The target is ferrous iron transport protein A from Actinomadura, possibly a single domain of it.

Target sequence: MTAQTVTEQTTDEPETDKGVATIPGAQLRLGDVIDYPHGPAAITEMAALGYLTDALGPGSVVIKHARRAPRAIAGAQDVQVLLPRPREVA

Starting nanobody, numbered sequentially along the chain: QVQLVESGGGLVQAGGSLRLSCAASGSISSLDNIGWYRQAPGKERELVAAILILIGFTYYADSVKGRFTISRDNAKNTVYLQMNSLKPEDTAVYYCAASDSYTGQDYWGQGTQVTVSS

Predicted structure:
């Protein structure tokens, strides 16, 4: 990595990936931009509700986009999100 | 191809109540949510309340919490908005709207006027 580690490639260059990734609903996070056919929308709020697991399976969430009604997303449901994804906060 | 038909709007004095109805028909099996938006003259349309059809989860804008209640009659595919303790700032055209689970396409009713006089 350069050997080593280091250069962690993630440290030297901005994330410039373009395109779409498919991820399960259980891996969605705030700021992900869902690639809907009618236009992309960022997730602005998320909540995990206990009865959601019983109804839709583990990892299920309610998400909200700005000015739109919330949606329930099953944890196993495939979701298309725009790249780059928001960085995880450690 | 979803049709939403609102009813129940009108003129009411501050402190009064109204109940809005929205009947949904057509290809409704893929709808994720149904709810109410409102738009006052010169303002952007805002979400007021919504219900997630499959699980019954309800959402309310902060400005209406405690005063408005959304409910659904499963047998009639009809959603209601019970509006209590109405204020002049609730005056707006109220729209029923629903979203498709997979495409994000929205469907809208024609709107019903609610006017709250002081």

Every structure and outcome here is a computed prediction about the interface, and none is a laboratory measurement.

The nanobody mutant Asp32→Tyr/Phe57→Gly is predicted to weaken binding relative to its parent, the starting design. In the parent, Asp32 of CDR1 forms a salt bridge with target Arg71, and Phe57 of CDR2 rests on target Leu49. Tyrosine removes the charge and glycine removes the ring. Either loss could matter, but the mutant cannot be placed reliably on the target.

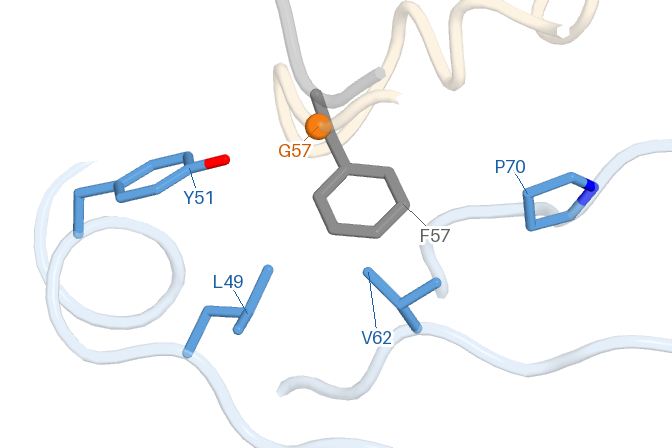
Phe57→Gly is overlaid on the parent's pose near target Leu49, Tyr51, Val62 and Pro70, with the old side chain gray, the new residue orange and the target blue. In every panel, a dashed line is a polar contact in that particular model; only those that persist from model to model count as bonds in the text.

Tyr59→Gly/Tyr102→Phe is expected to reduce affinity. The parent's Tyr59 lies against target Lys64 and Pro70, whereas its Tyr102 only grazes target Pro37. The new pose is uncertain, but removing a packed ring seems costlier than removing a hydroxyl.

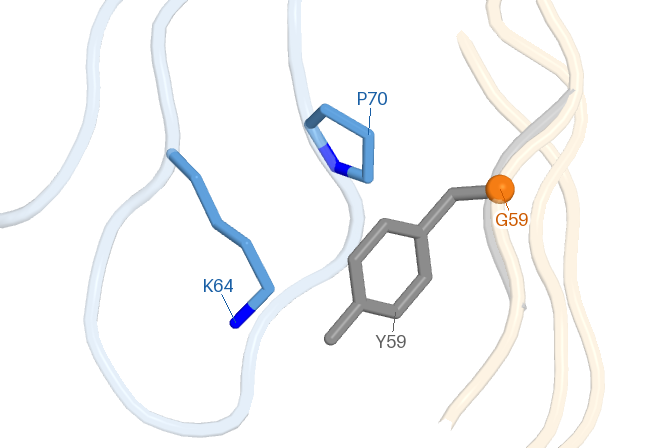
Tyr59→Gly is shown in the parent's pose beside target Lys64 and Pro70.

Leu52→Gln/Tyr59→Arg/Thr103→Phe is predicted to destabilize the complex. Binder Leu52, in CDR2, normally fits against target Val62, Pro70, Arg71 and Ala72, a largely nonpolar surface that may suit an amide poorly. The mutant also replaces the Tyr59 ring and enlarges residue 103, whose backbone bonds to target His38 in the parent. These effects cannot be separated, and no dependable pose emerges.

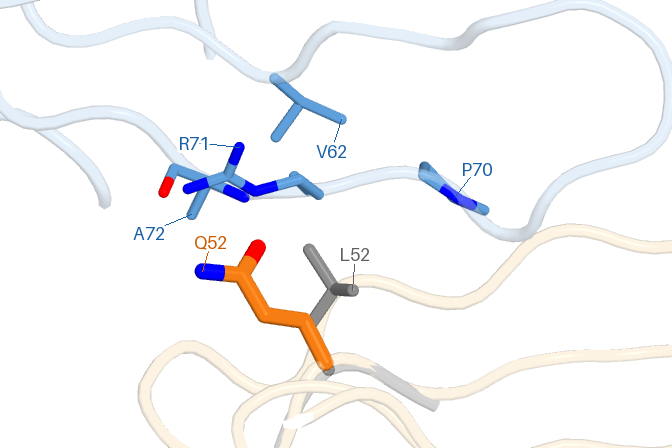
Leu52→Gln is superimposed on the parent's pose among target Val62, Pro70, Arg71 and Ala72.

For Asn33→Leu/Leu52→Glu/Gln105→His, the prediction is weaker binding. Leucine cannot reproduce the hydrogen bond from binder Asn33 to the backbone of target Pro70, and glutamate would bring a charge to the patch around target Val62. The contact between binder Gln105 and target His38 may also suffer, although the mutant's placement is unresolved.

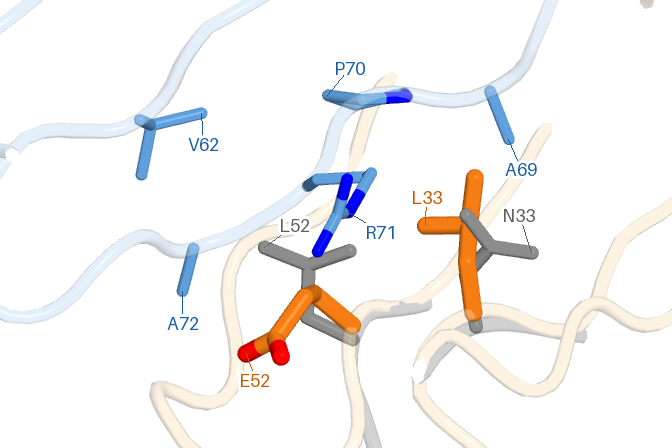
Leu52→Glu and Asn33→Leu appear in the parent's pose with target Val62 and Ala69 through Ala72.

Phe57→Tyr/Gly104→Leu/Asp106→Glu is expected to enhance affinity, and this mutant becomes the parent. Tyr57 keeps a ring on target Leu49. In CDR3, Leu104 settles against target Tyr36 and Pro37, where glycine had no side chain to offer, and Glu106 reaches target His38 and forms a salt bridge with target Arg68. Together these gains plausibly outweigh the lost packing of binder Gln105 on target His38.

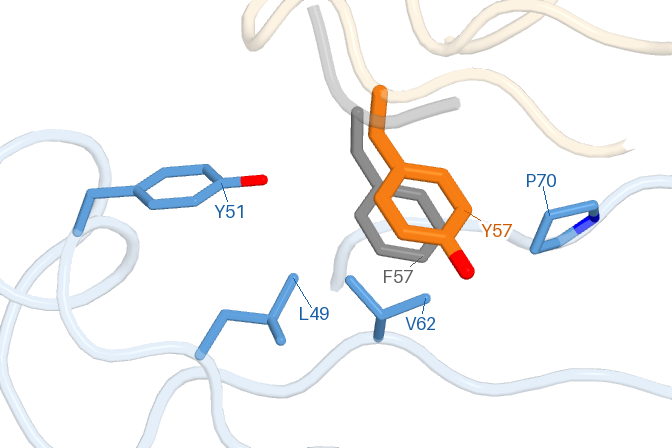
Phe57→Tyr is shown with target Leu49, Tyr51, Val62 and Pro70.

Asp32→Val/Ala50→Trp is predicted to weaken binding greatly. Valine cannot pair with target Arg71, and tryptophan probably crowds the spot where the binder's small Ala50 meets target Ala69. Both explanations rest on the parent's structure, since the mutant has no trustworthy pose.

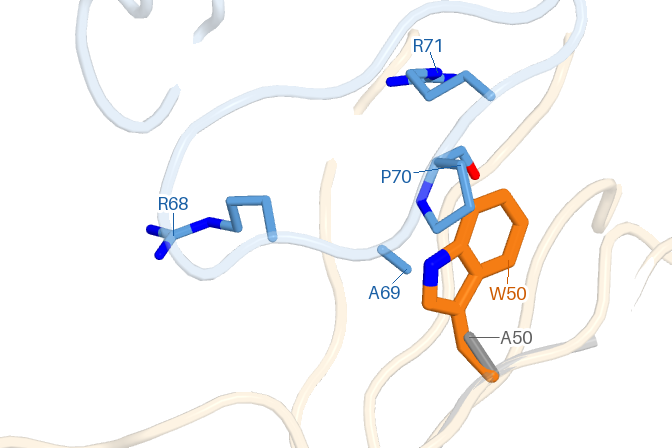
Ala50→Trp is overlaid on the parent's pose beside target Arg68 through Arg71.

With Leu52→Trp/Gln105→Phe, affinity is expected to fall sharply. The parent's Gln105 merely brushes target Pro37, while its Leu52 is seated against target Val62, Pro70 and Arg71. The new contacts are uncertain, but an indole may simply be too large for that seat despite being hydrophobic.

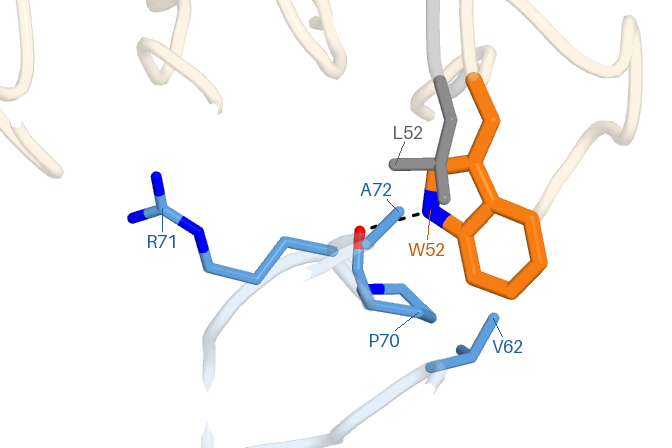
Leu52→Trp is shown with target Val62, Pro70, Arg71 and Ala72.

Asp100→Glu/Gln105→Phe is predicted to stabilize the complex and is carried forward. Residue 100 keeps its backbone hydrogen bond to target Arg71, and Phe105 has no persistent partner, so local contacts do not explain the gain. Elsewhere, binder Ile55 adds target Leu56, and binder Thr103 leans on target His38 and bonds through its backbone to target Arg71, while binder Tyr37 and Glu106 lose some packing. The tolerance of Phe105 here points to Trp52 as the likely problem in the preceding mutant.

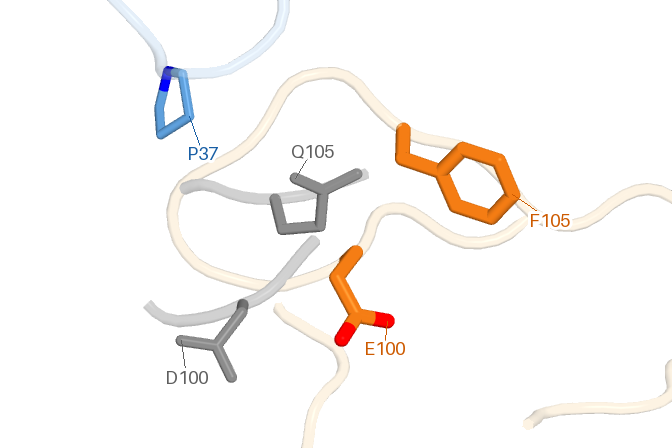
Asp100→Glu and Gln105→Phe are drawn with target Pro37.

Asn33→Leu/Glu100→Asp/Thr103→Ile is expected to reduce affinity substantially. Leu33 again removes the amide that bonds to the backbone of target Pro70, and Ile103 replaces a small polar residue beside target His38. Asp100 also reverses part of the previous change. With no reliable pose, the share of each mutation remains unknown.

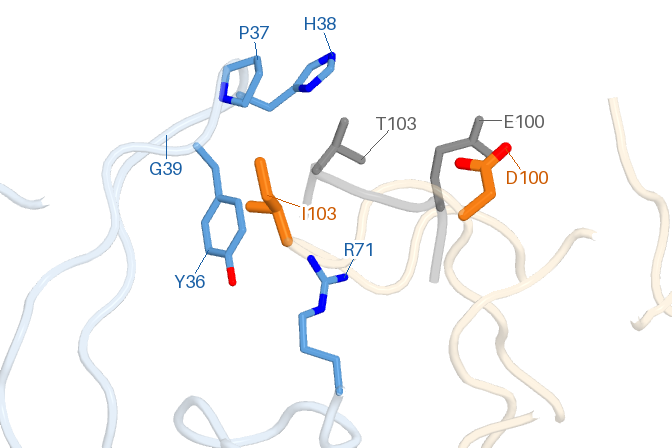
Thr103→Ile and Glu100→Asp appear in the parent's pose near target Tyr36 through Gly39 and Arg71.

Leu54→Ala/Glu106→Asp is predicted to strengthen binding greatly, making it the new parent. Alanine gives up only a glancing contact with target Leu56, and Asp106, the starting residue, holds the salt bridge to target Arg68 with a shorter side chain. Meanwhile, binder Tyr102 comes to rest on target Tyr36 and Ile73. The smaller side chains may let the loops seat more closely, though neither mutation can be credited alone.

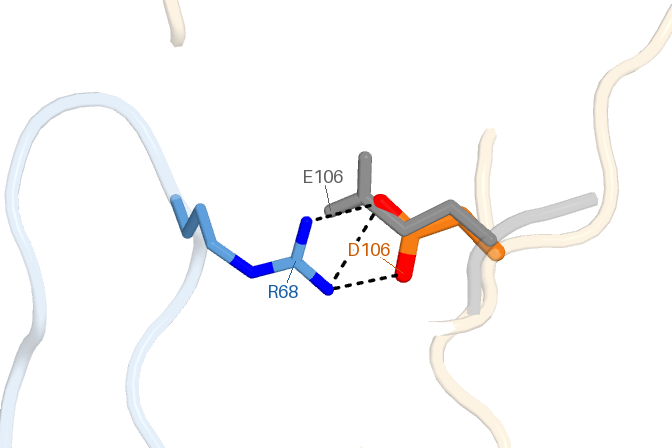
Glu106→Asp is shown beside target Arg68.

Tyr59→Lys/Thr103→Ser is predicted to destabilize the complex severely. Lysine would put a positive charge beside target Lys64 in place of a ring, and serine lacks a methyl group that may help Thr103 fit against target His38. The pose is unresolved, but every mutant lacking Tyr59 so far has fared worse.

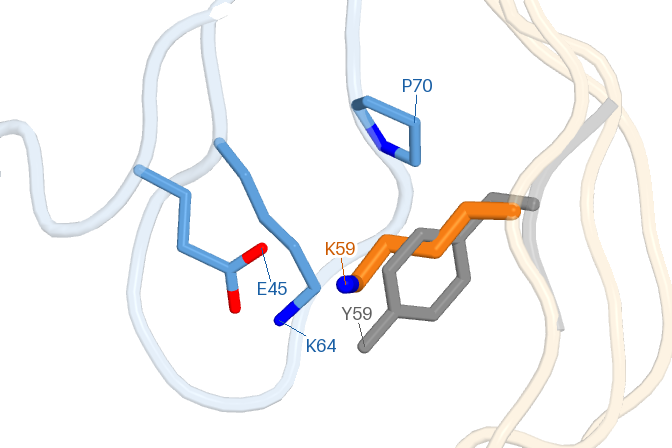
Tyr59→Lys is overlaid on the parent's pose with target Glu45, Lys64 and Pro70.

Asp32→Glu/Tyr57→Phe/Tyr102→Glu brings a large expected reduction in affinity. Glu32 keeps the charge yet loses the salt bridge to target Arg71, suggesting that length matters here. Glu102 abandons target Tyr36 and Ile73, and the backbone bonds from binder Glu100 and Thr103 to target Arg71 disappear. Phe57 adds a contact with target Tyr51, evidently too little to compensate.

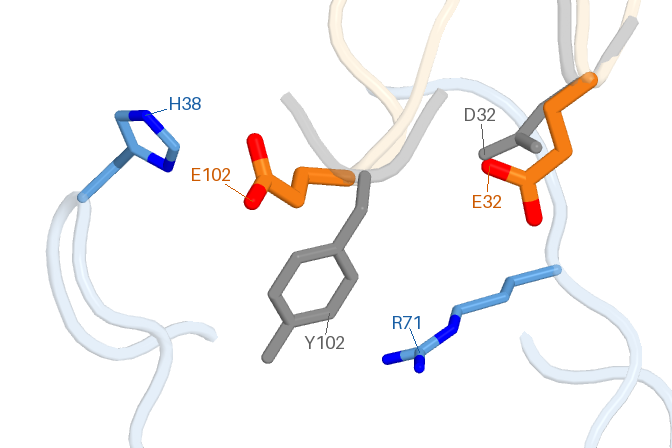
Tyr102→Glu and Asp32→Glu are shown near target His38 and Arg71, with the parent overlaid on the new pose.

For Tyr102→Arg/Leu104→Gly, much weaker binding is predicted. The parent's Leu104 nestles among target Tyr36, Ala41 and Arg68 and makes a backbone hydrogen bond to that arginine, whereas glycine only skims the surface. Arg102 leaves target Tyr36 and Ile73 for a faint contact with target Gln77. New hydrogen bonds from binder Asp32 and Ser101 apparently cannot replace this nonpolar packing.

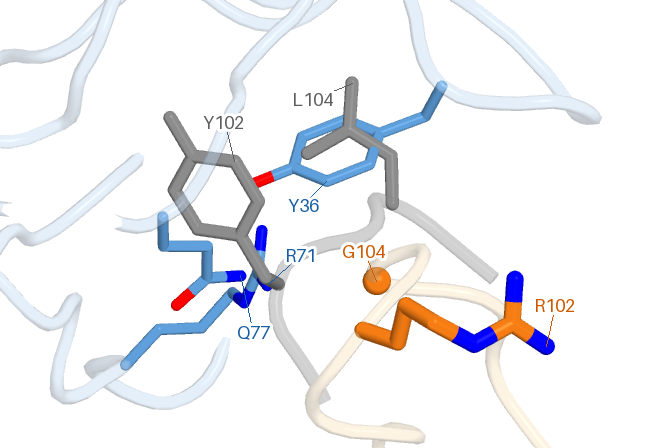
Tyr102→Arg and Leu104→Gly appear with target Tyr36, Arg71 and Gln77, the parent superimposed on the new pose.

Leu104→Gly/Phe105→Tyr is expected to reduce affinity markedly. Residue 105 stays peripheral with either ring. The leucine's packing is lost, and binder Tyr102, though unchanged, also releases target Tyr36 and Ile73. Leu104 may therefore help hold CDR3 in shape, which flexible glycine would do poorly.

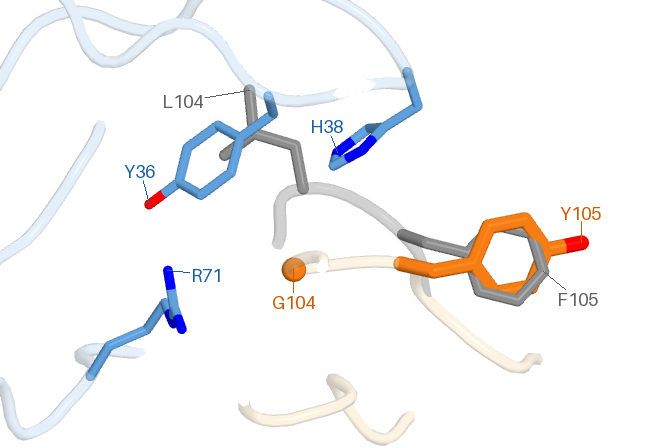
Leu104→Gly and Phe105→Tyr are drawn near target Tyr36, His38 and Arg71, with the parent laid over the new pose.

Ile34→Val/Leu104→Gly is predicted to destabilize the complex considerably. Residue 34 makes no lasting target contact in either form. Gly104 again sits loosely, and binder Tyr102 loses target Ile73. As in the two preceding mutants, the backbone bond from binder Glu100 to target Arg71 also breaks. The recurring pattern implicates the glycine, although it is never tested alone.

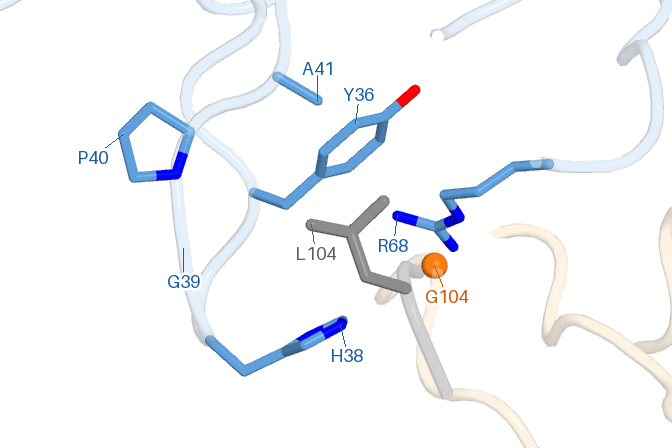
Leu104→Gly is shown with target Tyr36, His38 through Ala41, and Arg68.

With Ser99→Arg/Tyr102→Thr, binding is predicted to weaken sharply. Arg99 gains a hydrogen bond to the backbone of target Ala69, but binder Asn33 loses its hold on target Ala69 and Pro70, and binder Asp32 no longer packs against target Arg71. The long arginine may displace CDR1. Thr102, probably too short, fails to maintain contact with the target.

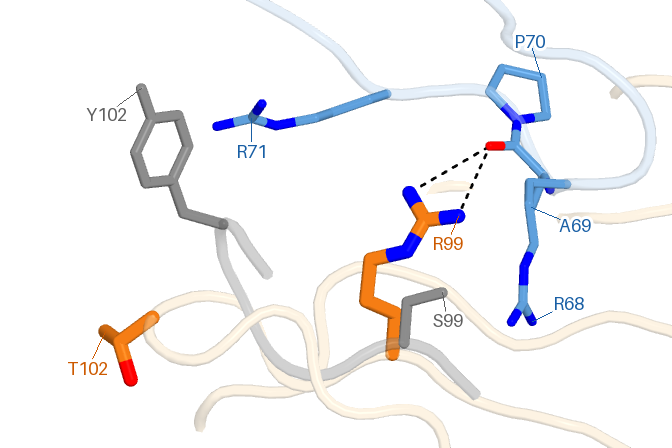
Tyr102→Thr and Ser99→Arg appear with target Arg68 through Arg71, the parent overlaid on the new pose.

Asp32→Asn/Thr103→Asp is expected to reduce affinity greatly. Neutral Asn32 lets go of target Arg71. Asp103 trades target His38 and Arg71 for packing on target Tyr36 and a salt bridge to target Arg68, while the binder's framework residues Tyr37 and Leu47 lose target Ala69. The new ion pair seems to come at the expense of the established fit.

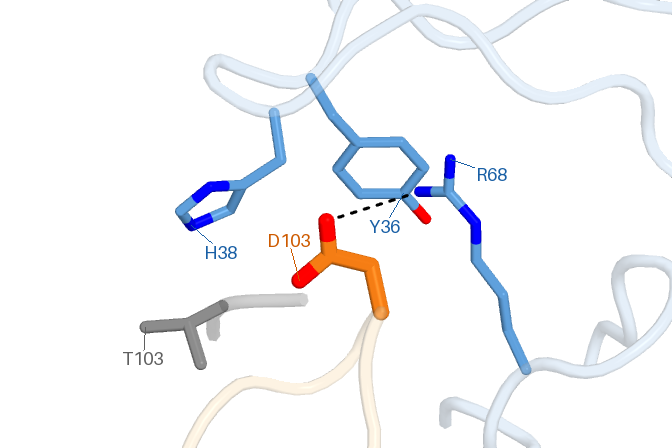
Thr103→Asp is shown near target Tyr36, His38 and Arg68, with the parent superimposed on the new pose.

The best design overall carries Leu54→Ala/Phe57→Tyr/Asp100→Glu/Gly104→Leu/Gln105→Phe and is predicted to bind far more strongly than the starting nanobody, with a confidently modelled interface.

Final sequence: QVQLVESGGGLVQAGGSLRLSCAASGSISSLDNIGWYRQAPGKERELVAAILIAIGYTYYADSVKGRFTISRDNAKNTVYLQMNSLKPEDTAVYYCAASESYTLFDYWGQGTQVTVSS

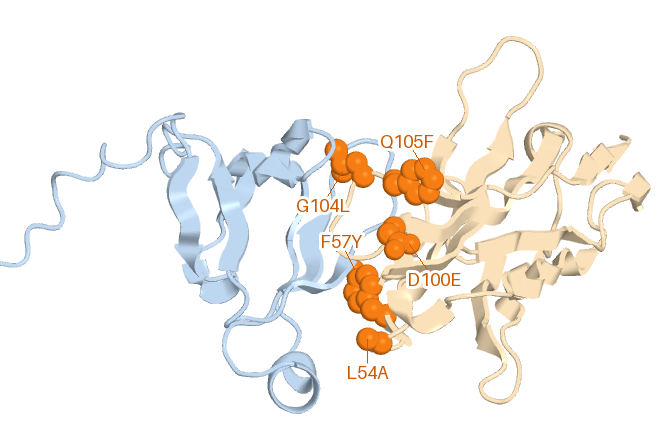
The final complex has the target in pale blue, the binder in pale orange and the side chains that differ from the start as orange spheres.

The predictions favor a binder that grips the target's Arg67 to Ala72 segment with well-placed polar groups. Binder Glu44, Asp106 and Asp32 pair with target Arg67, Arg68 and Arg71, respectively. Binder Asn33 and Tyr37 bond to the segment's backbone, and the CDR3 backbone at positions 100 and 103 also engages target Arg71.

Around this grip, the models favor nonpolar packing. In CDR2, that means a medium-sized leucine at 52, Ile55 against the target's helix and aromatic rings at 57 and 59. In CDR3, it means Tyr102 and Leu104 around target Tyr36, with threonine between them. Binder positions 54 and 105 contribute little direct contact.

Because the mutations come in groups, each preference is an inference. With that caution, the predictions argue against polar or oversized residues at binder position 52, added bulk at 50 or 99, loss of the rings at 59 and 102, glycine at 104, and replacement of Asn33 or Asp32, even when the aspartate gives way to a close chemical relative.